Student: The target is putative xanthine dehydrogenase subunit A, from Bacillota.

Target sequence: MDDRMVQAVYDVQQSGAQAALVSIIATRGSTPRKAGAQMLVYRDGRVIGTIGGGCAEAEVRVQALTALDDNRCFTYRVLMTGETAANEGMACGGMMEVFVQVV

Starting minibinder sequence: DIHEKIIDFLSKKYGASKEFLKEILDEVKSEEAKGTALLLIMGIVKAKKKQLIEHKETWEKVLGEALKSKKVAERLVNYMIKVVERNQ

Structure prediction before any mutation:
């Protein structure tokens, strides 16, 4: 785990800024990252860390911003399939489940 | 020393016991895992009590992976629920 992530979350809580933390809690099939991978999504769209990139990460970033709007935590499942365009580098049928929380 | 700053912050702002937090973190061998656990705890204190109870098992799972112990994670989450309840 990157010390930058820990420092960043601390700074968010000191400044009153808004950010959501995304953590992979489970994966199935071939995925770029495994459980325990994290990314921090700021309200302005900045991101620290990654959960694997690509369309799946972009989809989850939208969900993270929704968490900030609703002030909620929740789990979210992302399918990493080849049936939609631009799933380069990922096996068809992959799935990850993430936990989204406001920090 | 960021870990100590976070522990002080949790104690000062939310009333969490520094002694308890340090005891839990001392059961973890990796400084990286300690940081991950503290990062997740900072998310717990921001949750509404209803959401914390609703997602209790998910918090336990995520912390259990970070701490490499389900038992320690359960103790931590049960404690943090009490902390959040006192502040809400």
């Amino acid at each position: 785990m990157d010390d930058r992530m820990v420092q960043a979350v601390y700074d968010v809580q000191q400044s009153g800024a808004q950010a959501a933390l995304v953590s992979i809690i489970a994966t199935r099939g071939s995925t770029p990252r495994k459980a325990g991978a994290q990314m921090l999504v700021y309200r302005d769209g900045r991101v620290i860390g990654t959960i694997g990139g690509g369309c799946a990460e972009a989809e989850v970033r939208v969900q993270a911003l929704t968490a900030l709007d609703d002030n909620r935590c929740f789990t979210y499942r992302v399918l990493m399939t080849g049936e939609t365009a631009a799933n380069e580098g990922m096996a068809c049928g992959g799935m990850m489940e993430v936990f989204v929380q406001v920090v | 020393d960021i870990h100590e700053k976070i522990i002080d912050f949790l104690s000062k702002k939310y009333g969490a016991s520094k002694e308890f937090l340090k005891e839990i973190l001392d059961e973890v061998k990796s400084e990286e895992a300690k940081g991950t656990a503290l990062l997740l705890i900072m998310g717990i204190v921001k949750a509404k009590k209803k959401q914390l109870i609703e997602h209790k098992e998910t918090w336990e799972k995520v912390l259990g992976e970070a701490l490499k112990s389900k038992k320690v994670a359960e103790r931590l989450v049960n404690y943090m629920i009490k902390v959040v309840e006192r502040n809400q």

Tutor: Every structure and outcome here reflects a model's prediction of the interface, not a laboratory measurement.

Student: What happens with F9K in the binder?

Tutor: Phe9, in helix 1, lies against the target's Tyr10, Gln13 and Gln14. With lysine, the model finds binding about as likely as before, so the starting design remains our template, the best so far. Lys9 still touches Tyr10 and hydrogen-bonds to both glutamines, which may offset losing the ring.

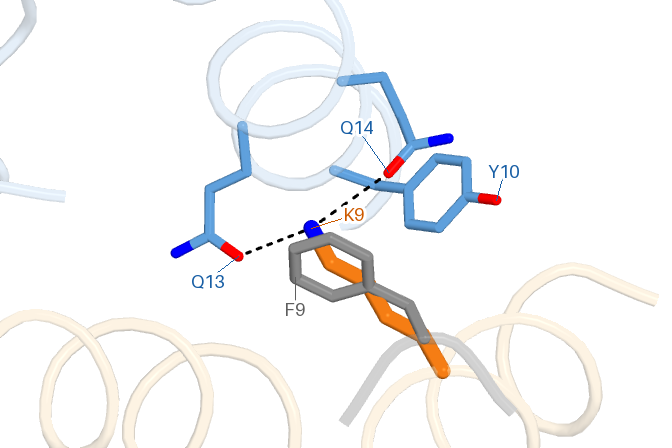
F9K beside target Tyr10, Gln13 and Gln14, with the old side chain gray, the new one orange and target residues blue. Throughout, dashed lines are the polar contacts of just the one model drawn; some don't hold up in repeat predictions, and the text doesn't count them.

Student: What about I6V, in the same helix?

Tutor: The binder's Ile6 touches target Tyr10. This design is more likely to bind, by the model, and becomes the template. Valine keeps that contact, and binder Ile2 now reaches target Asp3. Perhaps the smaller side chain lets the helix settle more comfortably.

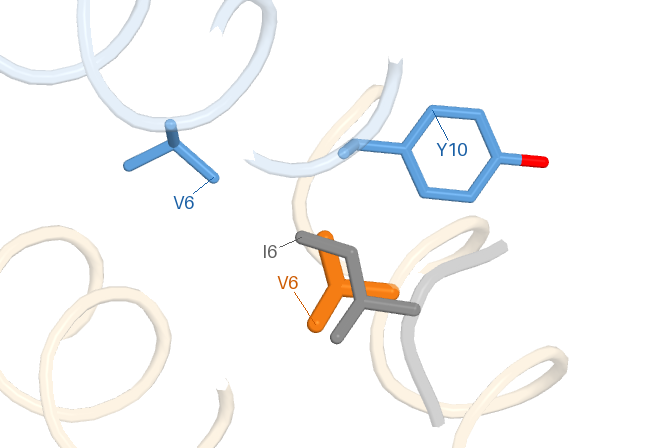
The binder's I6V replacement, with the target's Val6 and Tyr10.

Student: And E65I?

Tutor: Glu65, in binder helix 4, has no steady partner on the target. The predicted likelihood of binding rises, so E65I joins the template. Isoleucine meets target Ile25 and Ala35, nonpolar residues that probably suit a hydrocarbon side chain better than a charged one.

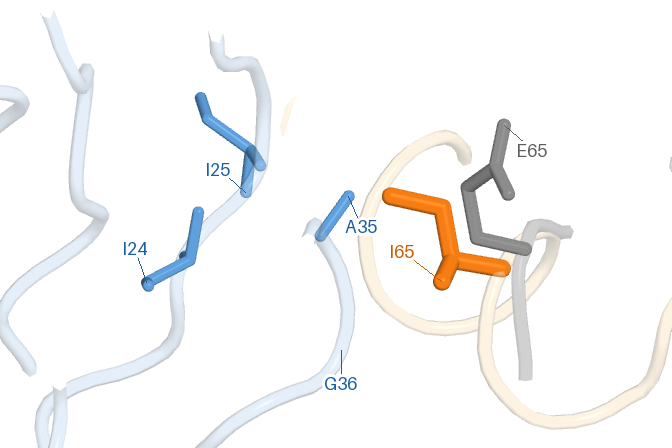
E65I with target Ile24, Ile25, Ala35 and Gly36.

Student: How do M42S and V45H fare together?

Tutor: Both sit in binder helix 3. Met42 rests against target Val9, Tyr10 and Gln13, and its backbone hydrogen-bonds to Gln13, which Val45 only grazes. The model considers this design less likely to bind, and the template stays. Ser42 hydrogen-bonds to Gln13 but loses methionine's packing, His45 finds no lasting partner, and binder Phe9 loses target Tyr10 and Gln14. Lost nonpolar contact is a plausible cause, though either replacement could be responsible.

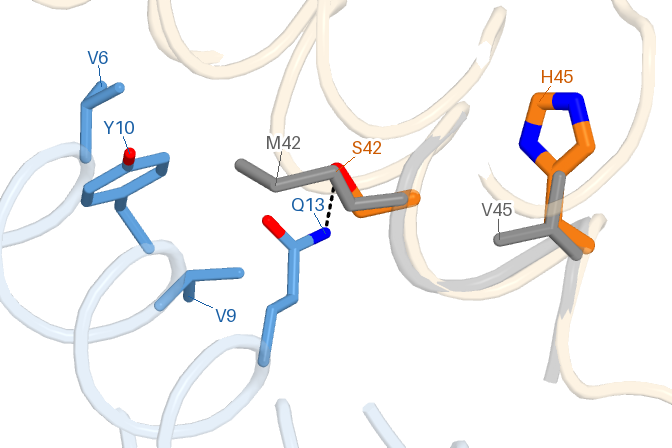
M42S and V45H with target Val6, Val9, Tyr10 and Gln13.

Student: What does K46W do?

Tutor: The binder's Lys46, also in helix 3, contacts target Gln13 and Val103. Binding becomes less likely in the prediction, so lysine stays. Tryptophan touches target Val102 and Val103 but leaves Gln13, while binder Gln51 gains a hydrogen bond to the backbone of target Asn71. The bulky, rigid ring may fit awkwardly, although the contacts alone don't explain the decline.

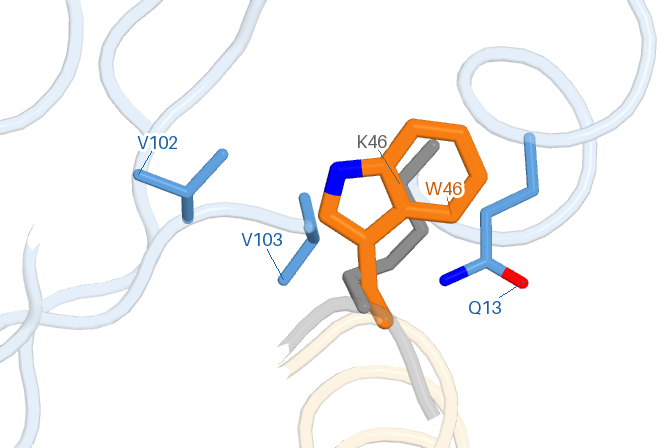
K46W with target Gln13, Val102 and Val103.

Student: And S69D?

Tutor: Ser69 lies in a binder loop, without stable target contact. The modelled chance of binding is about the same, and the template stands. Aspartate has no steady partner either, so the added charge is probably too remote to matter.

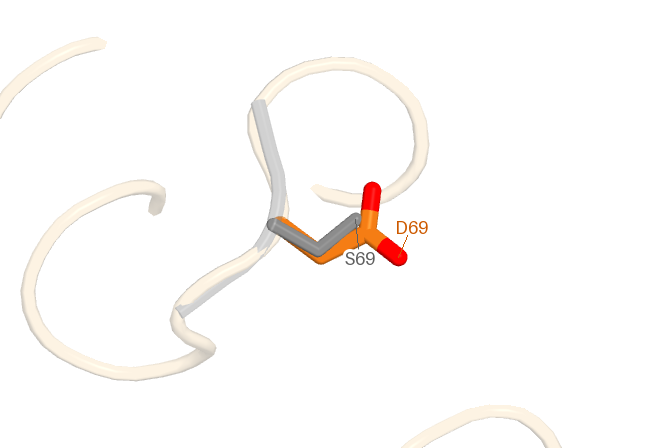
S69D, with no target residue near enough to draw.

Student: What about F9H with Q51D?

Tutor: Binder Phe9 meets target Tyr10, Gln13 and Gln14, while Gln51, in binder helix 4, meets the target's loop residues Arg72 and Cys73. The design is about as likely to bind, by the model, so neither replacement is kept. His9 retains Tyr10 and hydrogen-bonds to both glutamines. Asp51 keeps its neighbors and adds a hydrogen bond to the Cys73 backbone, and binder Lys48 reaches target Asn71. The new bonds may only repay the cost of taking polar groups out of water.

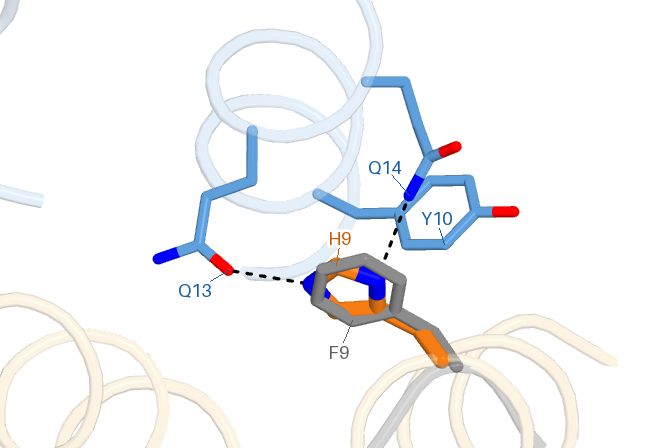
F9H with target Tyr10, Gln13 and Gln14.

Student: How does L40T compare?

Tutor: Leu40, in binder helix 3, only brushes target Leu21, Ser23, Gln38 and Gln101. Predicted binding is essentially unchanged, and leucine stays. The Thr40 backbone hydrogen-bonds to Gln101. Binder Val62 trades target Ile25 for Ser23 and Phe99, while binder Leu39 and Met42 lose target Leu21 and Tyr10, respectively. The gains and losses seem to cancel.

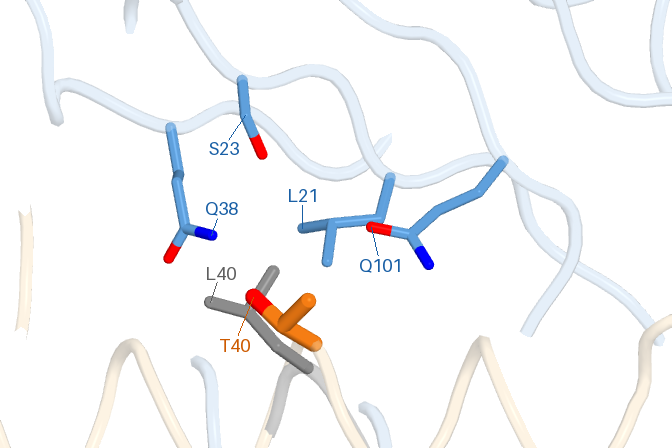
L40T with target Leu21, Ser23, Gln38 and Gln101.

Student: And F9T?

Tutor: This removes the binder ring lying against target Tyr10, Gln13 and Gln14. The model rates binding about equally likely, leaving the template as it is. Thr9 only skims Tyr10 and Gln14, and binder Met42 shifts from target Tyr10 to target Val6. The ring is apparently dispensable despite its contacts.

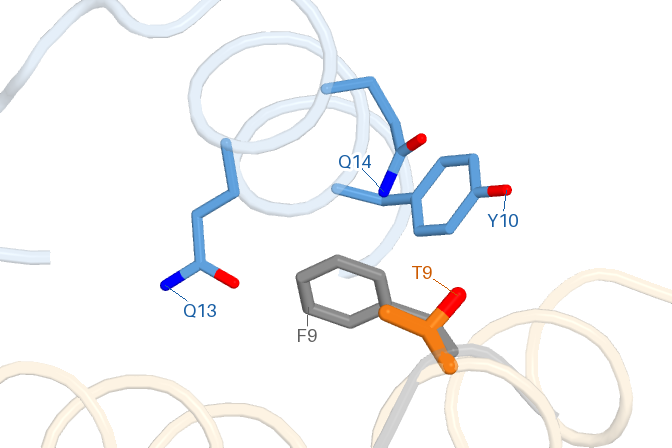
F9T with target Tyr10, Gln13 and Gln14.

Student: What comes of combining K46R and V62L?

Tutor: Binder Lys46 touches target Gln13 and Val103, and Val62, in binder helix 4, touches target Ile25. By the model, the pair makes binding more likely, and both enter the template. Arg46 adds target Val102 and hydrogen bonds to the backbones of Ala17 and Val103. Leu62 spans Ser23, Ile25 and Phe99 on the target's strands.

Nearby, binder His55 gains target Phe74 and binder Thr58 gains target Ile25. Binder Leu39 trades target Leu21 for Gln38, and binder Ile65 loosens from target Ile25 and Ala35. Longer reach could help at either replaced position, but this design cannot separate their effects.

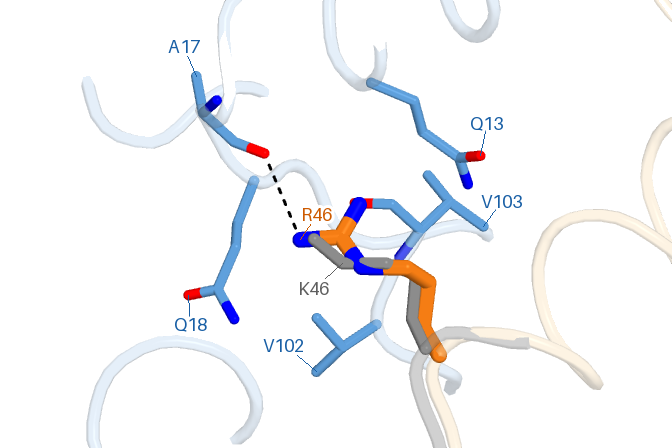
K46R with target Gln13, Ala17, Gln18, Val102 and Val103.

Student: Then what about R46I?

Tutor: Binder Arg46 contacts target Gln13, Val102 and Val103 and makes those backbone hydrogen bonds. With isoleucine, the predicted chance of binding holds level, and the template keeps arginine. Ile46 touches only Val102 and Val103. Arginine's hydrogen bonds thus look optional, which suggests that Leu62 matters more to the preceding gain.

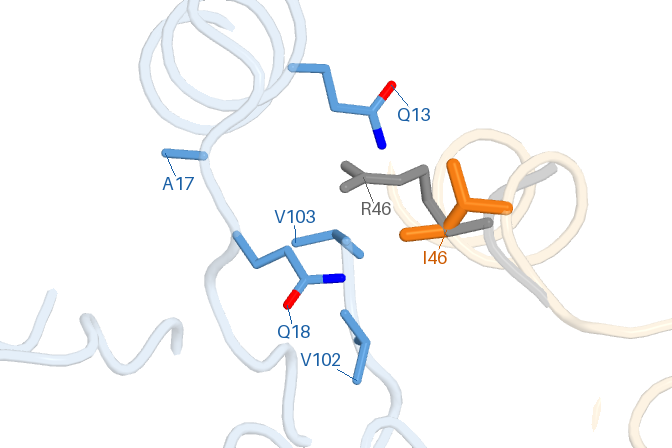
R46I with target Gln13, Ala17, Gln18, Val102 and Val103.

Student: And L39P with R46K?

Tutor: Leu39, in binder helix 3, sits against target Met5, Val6, Val9 and Gln38, while binder Arg46 reaches target Gln13, Ala17, Val102 and Val103. The model sees little difference in how likely binding is, so neither is carried forward. Pro39 keeps only Met5 and Val6, and Lys46 only Gln13 and Val103. Proline usually strains a helix, but new contacts may compensate, including binder Leu38 with target Val6 and binder His3 with target Asp3.

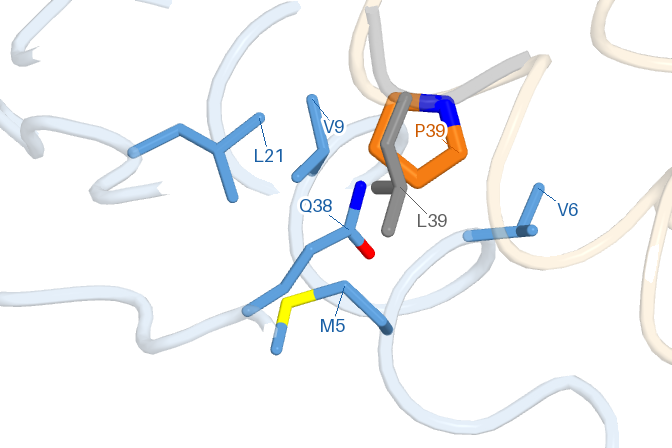
L39P with target Met5, Val6, Val9, Leu21 and Gln38.

Student: What happens with L62M?

Tutor: Binder Leu62 covers target Ser23, Ile25 and Phe99. The methionine design is less likely to bind, by the model, so leucine remains. Met62 loses Ser23, binder His55 loses target Phe74, and binder Leu39 loses target Gln38. Leucine's branched tip probably fills this surface better than either flexible methionine or shorter valine.

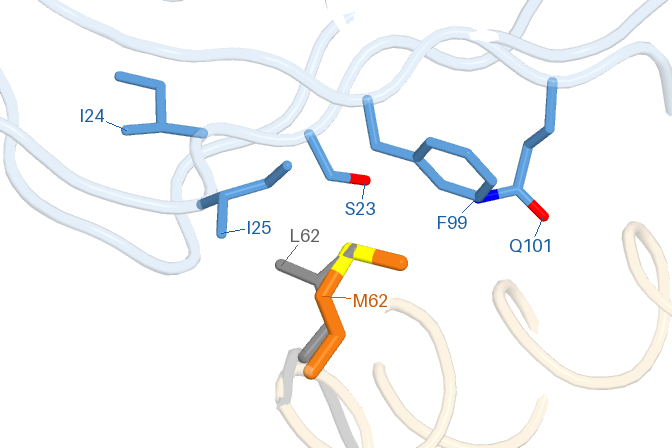
L62M with target Ser23, Ile24, Ile25, Phe99 and Gln101.

Student: How about I2F with L39V?

Tutor: Ile2, in binder helix 1, touches target Asp3, Val6, Gln7 and Tyr10, and binder Leu39 touches target Met5, Val6, Val9 and Gln38. Binding is predicted to be about as likely, and the template holds. Phe2 loses Asp3, while Val39 exchanges Gln38 for target Leu21. Both keep their other partners, suggesting that these positions accept nonpolar side chains of different sizes.

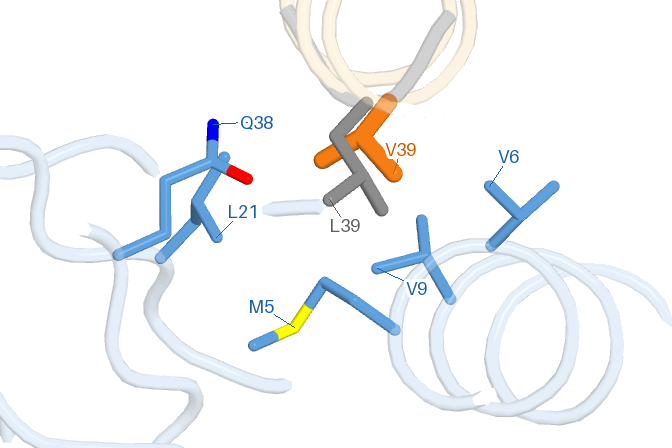
L39V with target Met5, Val6, Val9, Leu21 and Gln38.

Student: And F9Y?

Tutor: This adds a hydroxyl to the binder ring beside target Tyr10, Gln13 and Gln14. The modelled likelihood of binding hardly moves, so phenylalanine stays. Tyr9 keeps those partners and hydrogen-bonds to Gln13, while binder Glu32 and Thr36 lose contact with target Asp2. As with lysine and histidine, hydrogen bonding here seems to bring no net benefit.

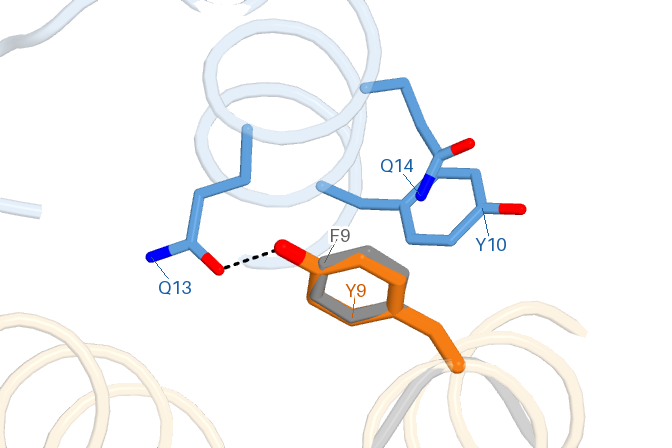
F9Y with target Tyr10, Gln13 and Gln14.

Student: What does K5N do?

Tutor: Lys5, in binder helix 1, leans on target Tyr10. The design is similarly likely to bind, by the model, and is not adopted. Asn5 still meets Tyr10, so that contact appears to need neither lysine's length nor its charge.

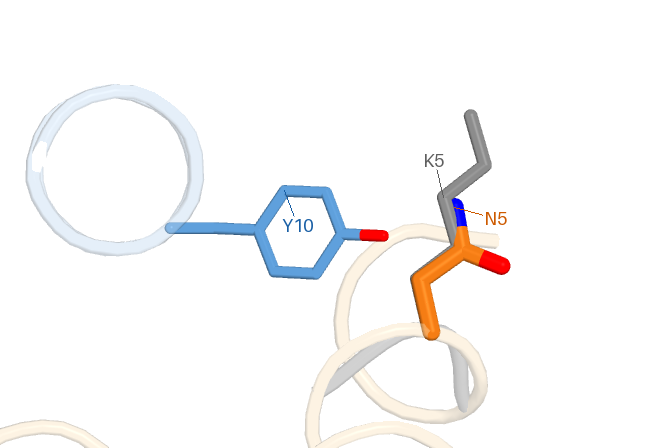
K5N with target Tyr10.

Student: What about M42R with I65F?

Tutor: In the template, binder Met42 contacts target Val9 and Gln13, while binder Ile65 only grazes target Ile25, Ala35 and Gly36. The model judges binding less likely, so neither replacement is kept. Arg42 touches target Val9 and Val103 and hydrogen-bonds to Gln13, and Phe65 meets Ala35. Binder Phe9 loses target Tyr10 and Gln14, as in the Ser42 design. A polar residue at 42 may disturb the fit against the target's helix, but Phe65 could also contribute.

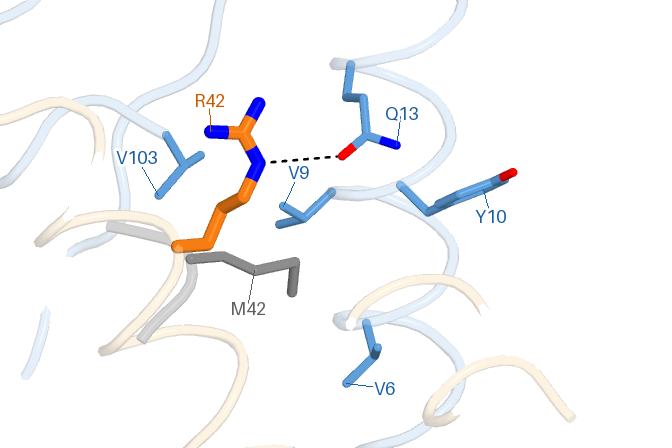
M42R with target Val6, Val9, Tyr10, Gln13 and Val103.

Student: Which design is best overall?

Tutor: The template carrying I6V, K46R, V62L and E65I. By the model, it is far more likely to bind than the starting design, and its interface is predicted with confidence.

Its sequence is: DIHEKVIDFLSKKYGASKEFLKEILDEVKSEEAKGTALLLIMGIVRAKKKQLIEHKETWEKLLGIALKSKKVAERLVNYMIKVVERNQ

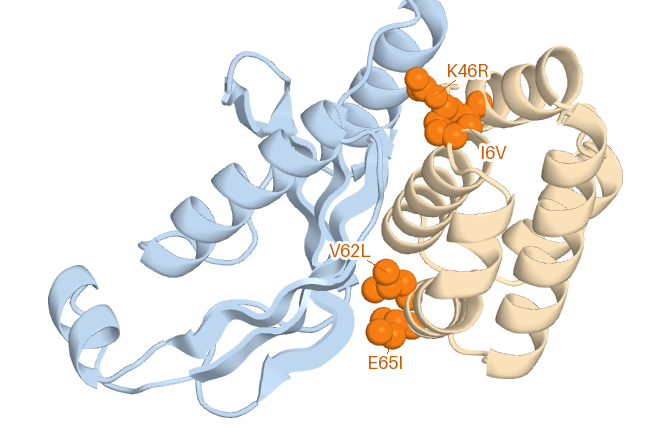
The whole final complex, with the target pale blue, the binder pale orange and side chains that differ from the start as orange spheres.

Student: So what does this target want from a binder?

Tutor: The predictions favor well-fitted, mostly nonpolar contact over two surfaces. Binder positions 2, 6, 39 and 42 cover the target helix bearing Val6, Val9, Tyr10 and Gln13. Valine is preferred to isoleucine at binder position 6, and methionine is the safest choice at 42, while 2, 5, 9 and 39 tolerate the alternatives tried.

Binder helix 4 covers the target's strands and an adjoining loop. Leucine is favored at 62, against target Ser23, Ile25 and Phe99, and isoleucine over glutamate at 65, though its contact ends up light. Binder His55, Thr58 and Trp59 also gather around target Phe99, but no replacement tests them. At binder position 46, near target Val103, arginine and isoleucine fare alike, and lysine appears acceptable.

The predictions discourage tryptophan at 46 and methionine at 62. They also caution against serine or arginine at 42, histidine at 45 and phenylalanine at 65, with less certainty because those come in pairs. Extra hydrogen bonds alone do not reliably make predicted binding more likely.